Mutating a nanobody against a lotus Bet v I/major latex protein

The target was a Bet v I/Major latex protein domain-containing protein from the sacred lotus, Nelumbo nucifera. Its binding site lay mainly on beta strands, with the N-terminus and some helix and loop residues completing the surface.

Target sequence: MALTGTVQIEKEIQSSPKKFFHRFMDLPSHFHKAVGHDSHRSTLLEGDGKNVGSLLHFNYALDGTTVRGTVFKIEALHEEKYLVIFGGHEGDALKRYKVVKIIYQVIPKHPKSSVICSIEYEKLNESVPDPTDYVNYGGKIIEGIDGIALQD

Starting nanobody (VHH) sequence: QVQLVESGGALVQPGGSLRLSCAASGFTIFLSLMRWYRQAPGKEREWVATIFSFNSSTAYEDSVKGRFTISRDDARNTVYLQMNSLKPEDTAVYYCAKENVSYLFRPDTDSWGQGTQVTVSS

Computed backbone of the complex, before any changes:
């Protein structure tokens, strides 16, 4: 029985790939607006938030009520491919997953581009569900950032 | 097309070592979660090891921890399984697998190679 796997969600966006990625890489400024609730926050802890090695703390509620906190580290950034990888560093996500790696990539397409949020994971044990709640939340972030990018 | 070709299986004595190779084509292994599985005669296929995309994070089934090491060579698009301190219970056909990404609300199955036989006997 494998404890590892990947889940993903793909969302069509109305904004251009460049505008979307620019706003996405500035999450501390936009996160609460993107997901529409004050308890959802992104805070820069280390680095500039736009380079490998940056640490960002996120407060979030996957079910809408229970606030969780996790520190993510930017593990990879490929601006030319509109790709960024966040690795779980410490916090609530790591209470169930030894590995939680969140990968965002903008896929330029006509007539409209899309964004894929993929989560690679290792569960602590077989009773832990696949992180579908996390990937659904990633989809909400994509939609919210798209809305913000369109206002530019 | 995704294609996976395993090699390096052999007959070895207990305590011996082998290195298996899995040559991949039709995709970039650096961008994919890759696994090794094994299947002994009359048994179900079991997970052995995983290497995650983009970095060298790895995971192992408990019975092989400390003895087996999964790795990859991105330039050759090849995954390896270094097997040390081999035991008779490691006898199996070993398969390399590419995870087919599970889209939300839709389970997928892995893509598999043809397998390579490892036999550990005294």
């Amino acid at each position: 029985m494998a404890l590892t796997g990947t889940v993903q969600i793909e969302k069509e966006i109305q904004s251009s790939p460049k505008k979307f990625f620019h706003r996405f890489m500035d999450l501390p400024s936009h996160f609460h607006k993107a997901v529409g609730h004050d308890s959802h926050r992104s805070t820069l802890l280390e680095g500039d938030g736009k380079n490998v090695g940056s640490l960002l703390h996120f407060n979030y509620a996957l079910d809408g009520t229970t606030v969780r906190g996790t520190v993510f580290k930017i593990e990879a950034l490929h601006e030319e491919k509109y790709l960024v990888i966040f690795g779980g560093h410490e916090g609530d996500a790591l209470k169930r997953y030894k590995v939680v790696k969140i990968i965002y990539q903008v896929i330029p397409k006509h007539p409209k581009s899309s964004v894929i949020c993929s989560i690679e994971y290792e569960k602590l044990n077989e009773s832990v569900p696949d992180p579908t709640d996390y990937v659904n939340y990633g989809g909400k972030i994509i939609e919210g950032i798209d809305g913000i990018a369109l206002q530019d | 097309q995704v294609q996976l070709v395993e090699s390096g299986g052999a007959l070895v004595q207990p305590g011996g070592s082998l290195r298996l190779s899995c040559a991949a084509s039709g995709f970039t292994i650096f961008l994919s979660l890759m696994r090794w599985y094994r299947q002994a005669p009359g048994k179900e296929r079991e997970w052995v090891a995983t290497i995650f995309s983009f970095n060298s994070s790895t995971a192992y089934e408990d019975s092989v921890k400390g003895r087996f090491t999964i790795s990859r060579d991105d330039a050759r698009n090849t995954v390896y399984l270094q097997m040390n301190s081999l035991k008779p219970e490691d006898t199996a056909v070993y398969y390399c697998a590419k995870e087919n990404v599970s889209y939300l609300f839709r389970p997928d199955t892995d893509s598999w190679g043809q397998g390579t036989q490892v036999t550990v006997s005294s």

Every structure and outcome described here was predicted by computation, and none was measured. Residues are numbered sequentially along each chain, not by an antibody scheme. Each variant was built from the working design, meaning the best so far, and ranked against it.

The first variant carried Arg35Ser in CDR1, and it ranked far lower than the starting design. The binder's Arg35 had hydrogen bonded to both the backbone and the side chain of target Thr4. With serine, no reliable binding arrangement emerged, probably because so short a side chain could not span the gap.

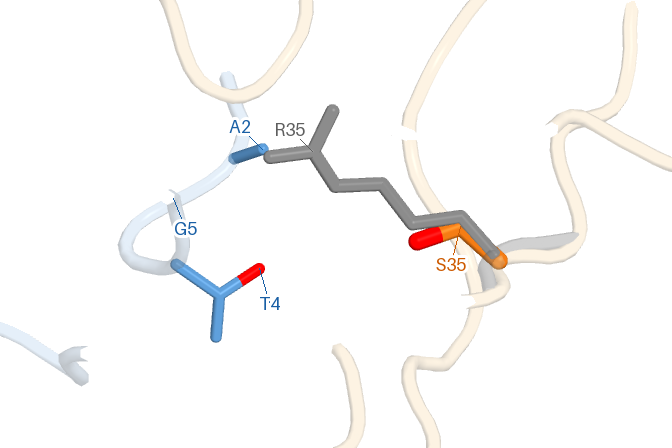
Arg35Ser is overlaid on the earlier pose near target Ala2, Thr4 and Gly5, with the old side chain gray, the new one orange and target residues blue. Dashes in these pictures mark polar contacts in a single prediction; a bond that most other predictions lack is treated as absent in the text.

Asn55Thr, in CDR2, left the ranking about the same and was not kept. Asparagine had hydrogen bonded to target Lys101, whereas threonine only grazed Lys101 and Glu75. That hydrogen bond therefore seemed dispensable, as polar contacts often are when water can substitute for them.

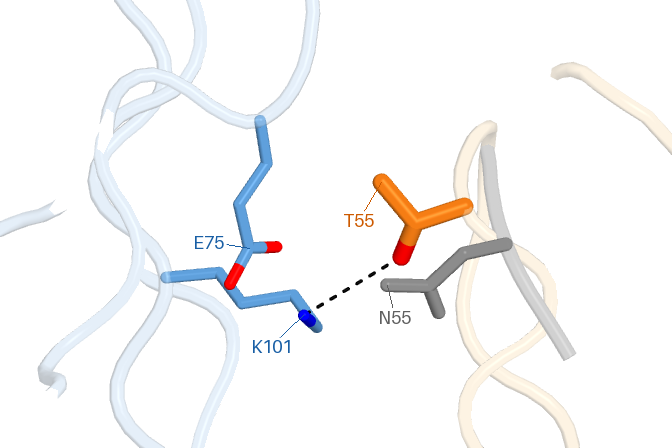
Asn55Thr is shown beside target Glu75 and Lys101.

Phe52Arg in CDR2, combined with Ser102Asn in CDR3, was expected to hurt binding severely. The binder's Phe52 had rested against target Thr4, Val99, Glu120 and Tyr121, while Ser102 had only brushed target Gln8. The variant could not be placed with confidence. Losing the well-packed ring was the likelier cause, although the mutations were not tested separately.

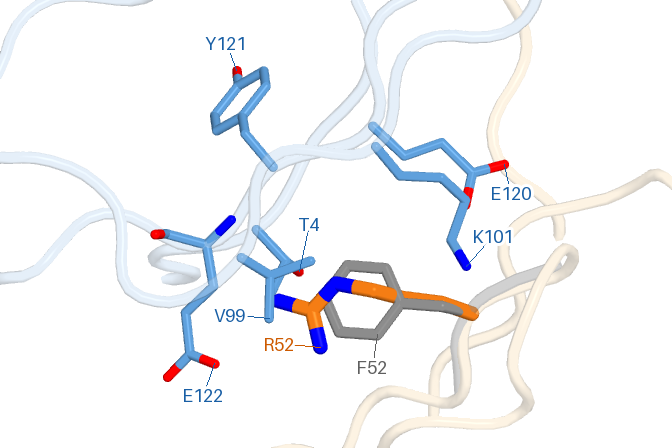
Phe52Arg is overlaid on the earlier pose among target Thr4, Val99, Glu120 and Tyr121.

With Glu99Asp in CDR3, the design ranked lower. Glutamate had lain against target Gly5 and Thr6, hydrogen bonding to the backbone and side chain of the latter, and without it the modelled complex became uncertain. Aspartate has the same charge but is one carbon shorter, which suggested that reach mattered here.

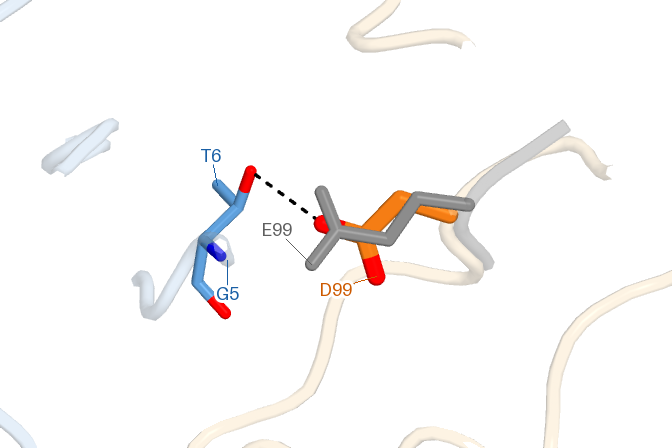
Glu99Asp is shown with target Gly5 and Thr6.

Ser53Gly, in CDR2, ranked far lower. Serine had used both its backbone and its hydroxyl to hydrogen bond with target Glu120, and the glycine variant had no dependable pose. Glycine removes the hydroxyl and makes the backbone more flexible, and either effect could have unsettled the loop.

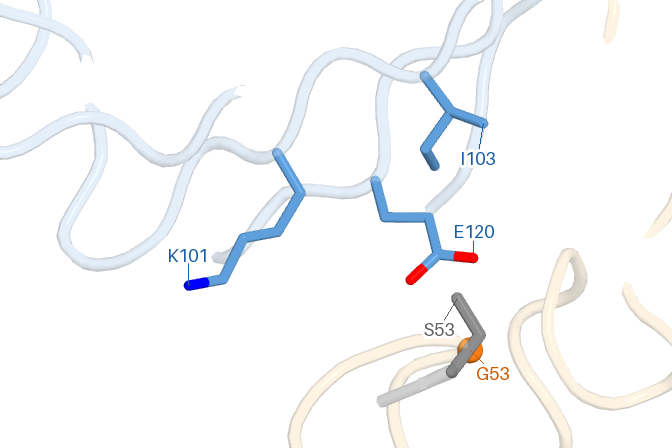
Ser53Gly is shown near target Lys101, Ile103 and Glu120.

The CDR3 pair Val101Trp and Phe105Leu was expected to hurt. The binder's Val101 had fitted against target Thr6 and Gln8, while Phe105 had no consistent partner. The new complex was poorly defined. Tryptophan may have been too bulky for the space valine occupied, but an effect of Leu105 could not be excluded.

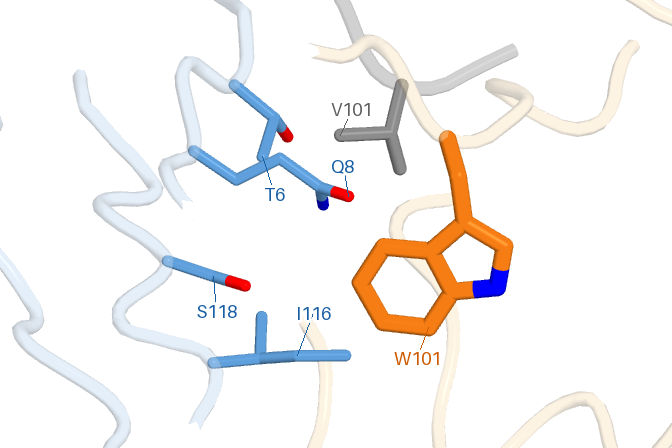
Val101Trp is shown with target Thr6, Gln8, Ile116 and Ser118.

A variant with Phe52His and Ala59Asn, both in CDR2, ranked far lower. Phe52 had covered the patch around target Val99 and Tyr121, and Ala59 had sat against target Glu122. No trustworthy pose remained. Histidine is aromatic but smaller and more polar than phenylalanine, so it may have packed poorly, or asparagine may have crowded the alanine's site.

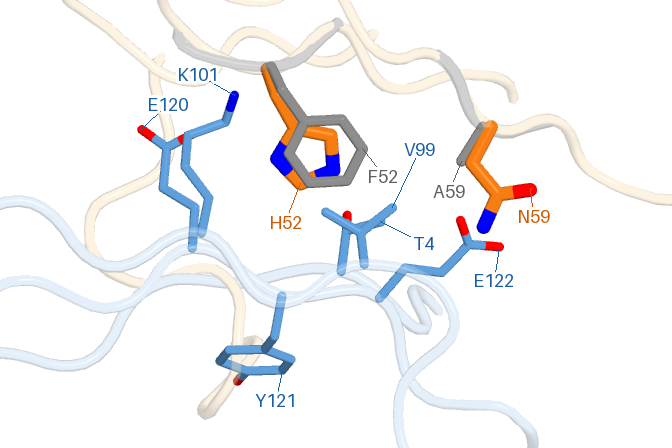
Phe52His and Ala59Asn are overlaid on the earlier pose near target Thr4, Val99, Tyr121 and Glu122.

Leu31Glu in CDR1, together with Asn55Thr in CDR2, ranked far higher, and this variant became the working design. Leu31 had made no lasting contact, but Glu31 formed a salt bridge with Lys81 on a target helix. Position 55 exchanged its hydrogen bond to target Lys101 for packing against it. Nearby, the binder's Ser57 gained a hydrogen bond to that lysine, and Phe54 met target His78. Since Asn55Thr alone had been neutral, the gain probably came from Glu31 and its charge pairing, possibly with help from Thr55.

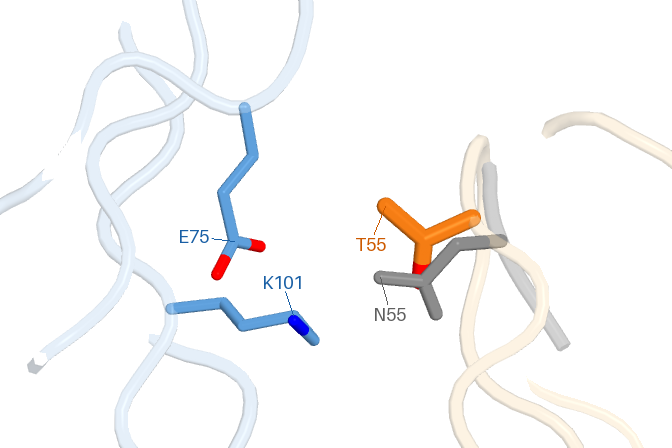
Asn55Thr is shown with target Glu75 and Lys101.

Ile29Val in CDR1 and Phe54Arg in CDR2 were together expected to help, and both were carried forward. Position 29 had no stable target contact before or after. Arg54 kept the phenylalanine's packing against target Leu83 and Ile85 but lost His78. Arginine can lay its hydrocarbon stem on such a patch while leaving its charged tip in water, though the contacts did not explain the improvement.

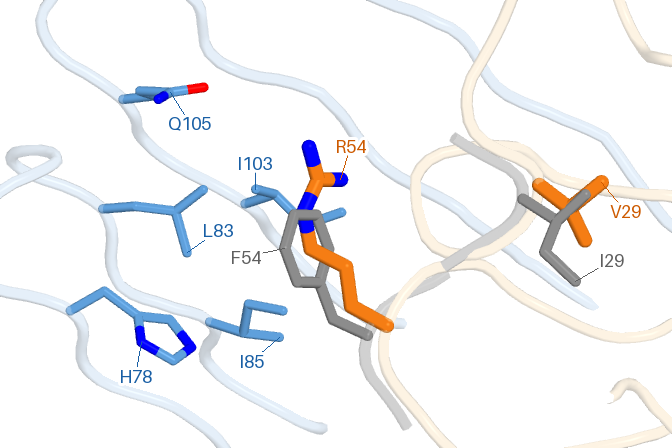
Phe54Arg and Ile29Val are shown with target His78, Leu83 and Ile85.

Asp108Ser, in CDR3, made no appreciable difference to the ranking and was left out. Neither side chain engaged the target consistently, so there was apparently little to gain or lose by removing the charge.

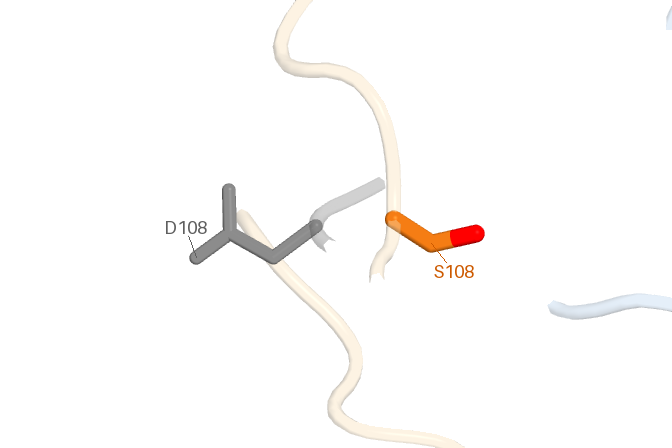
Asp108Ser is shown with no target residue near enough to draw.

The CDR2 combination of Ser53Gly and Ser57Asn ranked far lower. Gly53 preserved the backbone hydrogen bond to target Glu120 but lacked the side-chain one. Ser57 had hydrogen bonded to target Lys101, whereas Asn57 only skimmed it and Val99. Neighboring contacts shifted too: the binder's Phe52 lost target Val99, and Arg54 moved from target Leu83 toward Ile103 and Gln105. Ser53Gly had already been very costly alone, so the share due to Asn57 was unclear.

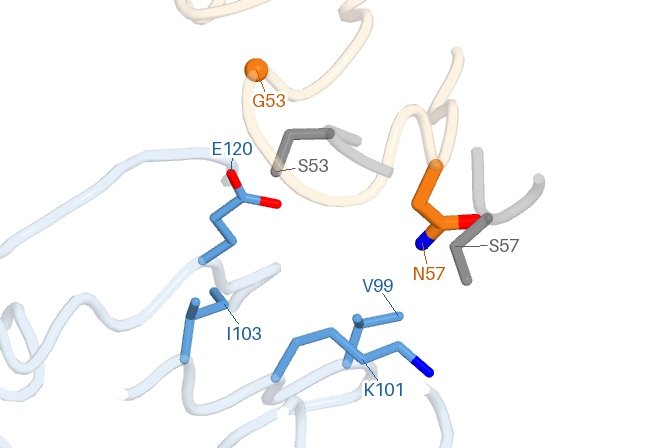
Ser53Gly and Ser57Asn are shown with target Val99, Lys101, Ile103 and Glu120.

Pairing Arg54Phe in CDR2 with Glu99Asp in CDR3 was expected to hurt greatly. Phe54 lay against target His78 and Ile85, where arginine had met Leu83 and Ile85. Asp99 still hydrogen bonded to the side chain of target Thr6, but lost the bond to its backbone and the packing against Gly5 and Thr6. This again suggested that aspartate was too short, although the return to phenylalanine may have added to the cost.

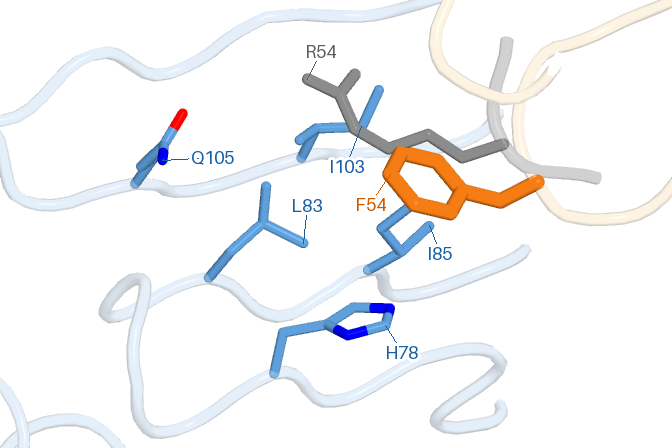
Arg54Phe is shown near target His78, Leu83 and Ile85.

Leu33Asn in CDR1 with Leu104Tyr in CDR3 ranked far lower. Leu33 had covered target Gly5, while Asn33 instead hydrogen bonded to Thr6. Leu104 had made only glancing contact with target Gln8, Ile9, Val135 and Asn136, and Tyr104 settled against Thr132. The binder's Arg54 gained contacts, but Phe52 lost target Val99 and Tyr121, and Ser53 lost its backbone bond to target Glu120. The new interactions apparently did not repay this disturbance of CDR2, whichever mutation caused it.

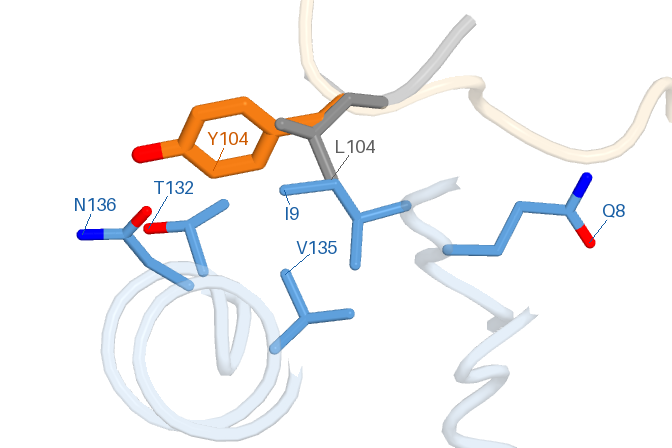
Leu104Tyr is shown with target Gln8, Ile9, Thr132, Val135 and Asn136.

Phe105Asn, in CDR3, ranked higher and entered the working design. Phenylalanine had found no steady partner, whereas asparagine hydrogen bonded to target Tyr121. As the only mutation, it could be credited with the gain, plausibly because a small amide suited the tyrosine better than an unengaged hydrophobic ring did.

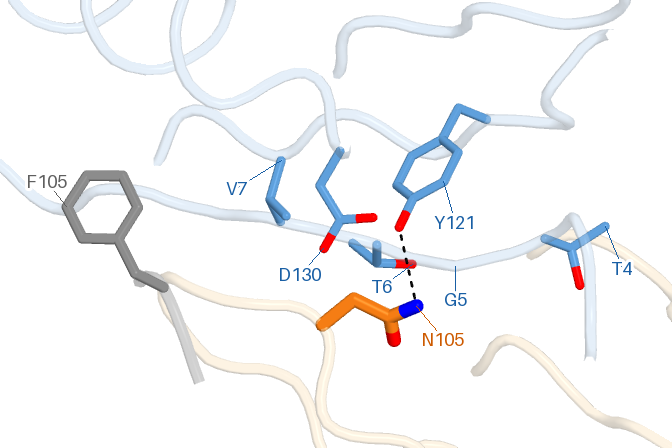
Phe105Asn is shown with the old binder overlaid on the new pose, near target Val7, Tyr121 and Asp130.

Phe52Leu in CDR2 plus Glu99Gln in CDR3 was expected to hurt badly. Phe52 had packed around target Val99 and Tyr121, and Glu99 had held target Thr6, but this variant gave no convincing complex. Both mutations were conservative, yet leucine lacks the flat ring and glutamine lacks the charge, and either loss might have been responsible.

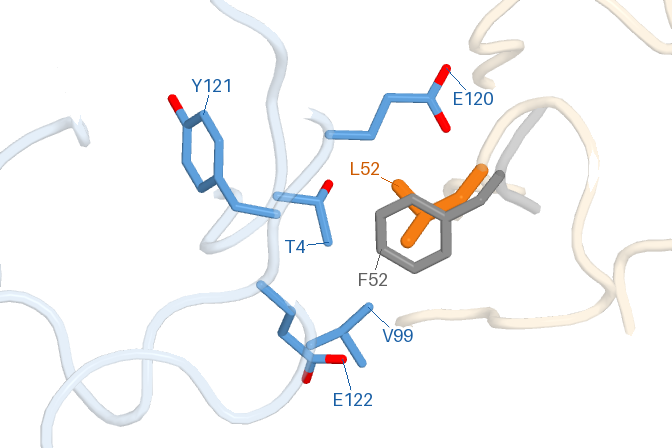
Phe52Leu is shown among target Thr4, Val99, Glu120 and Tyr121.

With Glu99Asp and Tyr103Arg in CDR3, the design ranked far lower. Asp99 again retained only the hydrogen bond to the side chain of target Thr6. Tyr103 had lain along the target's helical Thr132, Val135 and Asn136 and hydrogen bonded to Asn136, while Arg103 bonded to target Gln8 instead. Leaving the helix probably added to the penalty for shortening Glu99.

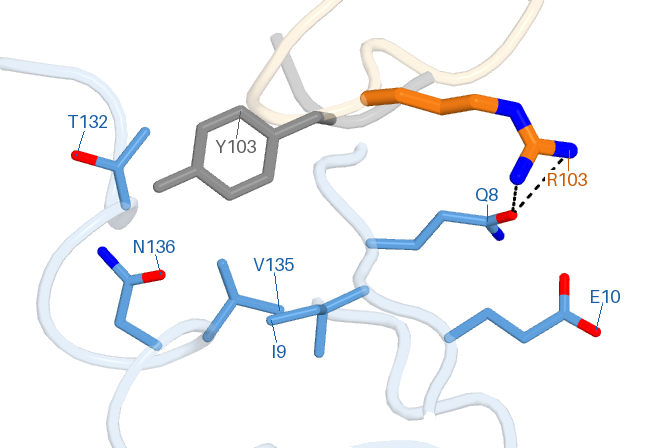
Tyr103Arg is shown with target Gln8, Thr132, Val135 and Asn136.

Phe52Asn in CDR2 and Val101Ala in CDR3 together ranked far lower. They removed the ring that had met target Thr4, Val99, Glu120 and Tyr121 and trimmed the side chain that had met Thr6 and Gln8. The binder's placement became uncertain, presumably through lost nonpolar packing at one or both sites.

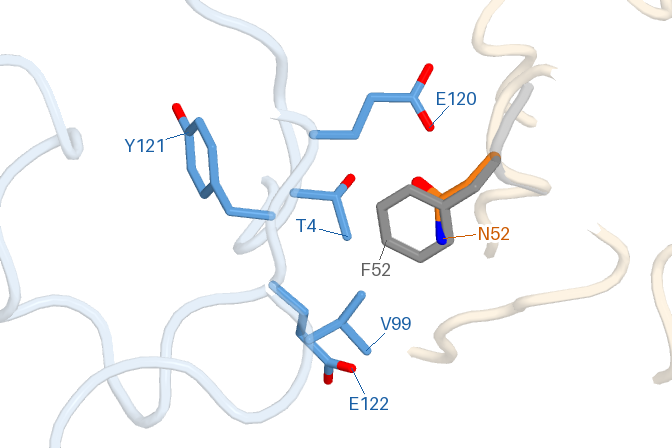
Phe52Asn is overlaid on the earlier pose near target Thr4, Val99, Glu120 and Tyr121.

Asn105Ile, in CDR3, was expected to hurt, so asparagine stayed. Isoleucine gave up the hydrogen bond to target Tyr121 and, like phenylalanine before it, made no persistent contact. This supported the inference that the position favored a hydrogen-bonding side chain.

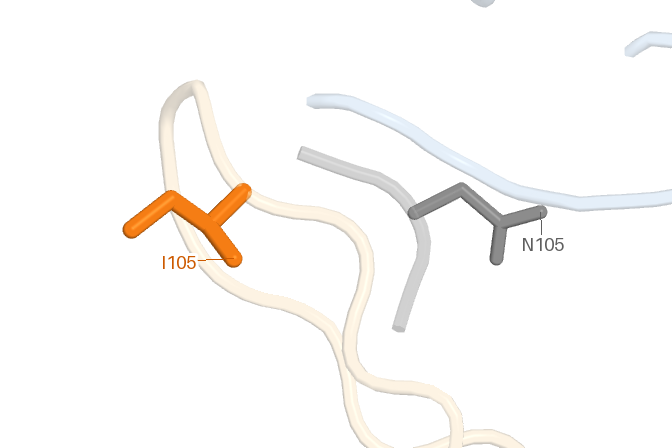
Asn105Ile is shown with the old binder overlaid on the new pose and no target residue near enough to draw.

The best design overall carried Ile29Val, Leu31Glu, Phe54Arg, Asn55Thr and Phe105Asn. It ranked far higher than the start, and its interface was predicted with confidence.

Final nanobody sequence: QVQLVESGGALVQPGGSLRLSCAASGFTVFESLMRWYRQAPGKEREWVATIFSRTSSTAYEDSVKGRFTISRDDARNTVYLQMNSLKPEDTAVYYCAKENVSYLNRPDTDSWGQGTQVTVSS

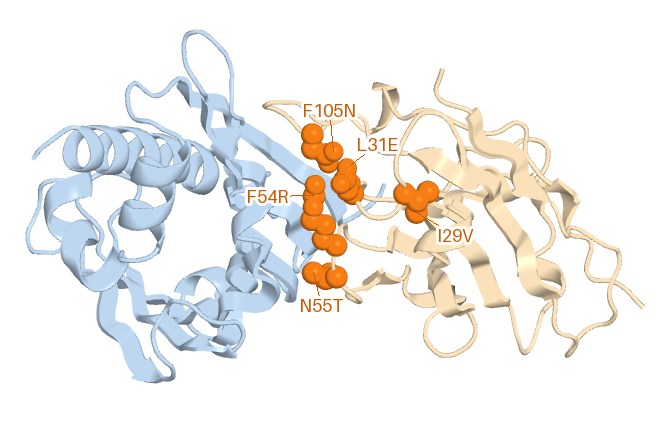
The final complex is shown with the target pale blue, the binder pale orange and the side chains that differ from the start as orange spheres.

Taken together, the predictions favored a binder that held the target's first strand with long polar side chains, Arg35 at target Thr4 and Glu99 at target Thr6. In CDR2 they favored a phenyl ring at position 52, over target Val99 and Tyr121, and a serine at 53 for target Glu120. Nonpolar Leu33 and Val101 along the strand and aromatic Tyr103 on the helix also appeared worth keeping, although these, like Phe52, were changed only in pairs.

Around that core, the predictions favored asparagine at 105 for target Tyr121 and, less directly, arginine at 54 over target Leu83 and Ile85. An acidic side chain at 31 near target Lys81 also looked favorable, though its salt bridge was not among the final model's main contacts. The changes to avoid were shortening Arg35 or Glu99, putting glycine at 53 or a hydrophobic residue at 105, replacing Phe52, and gaining new contacts at the expense of those made by Phe52 and Ser53.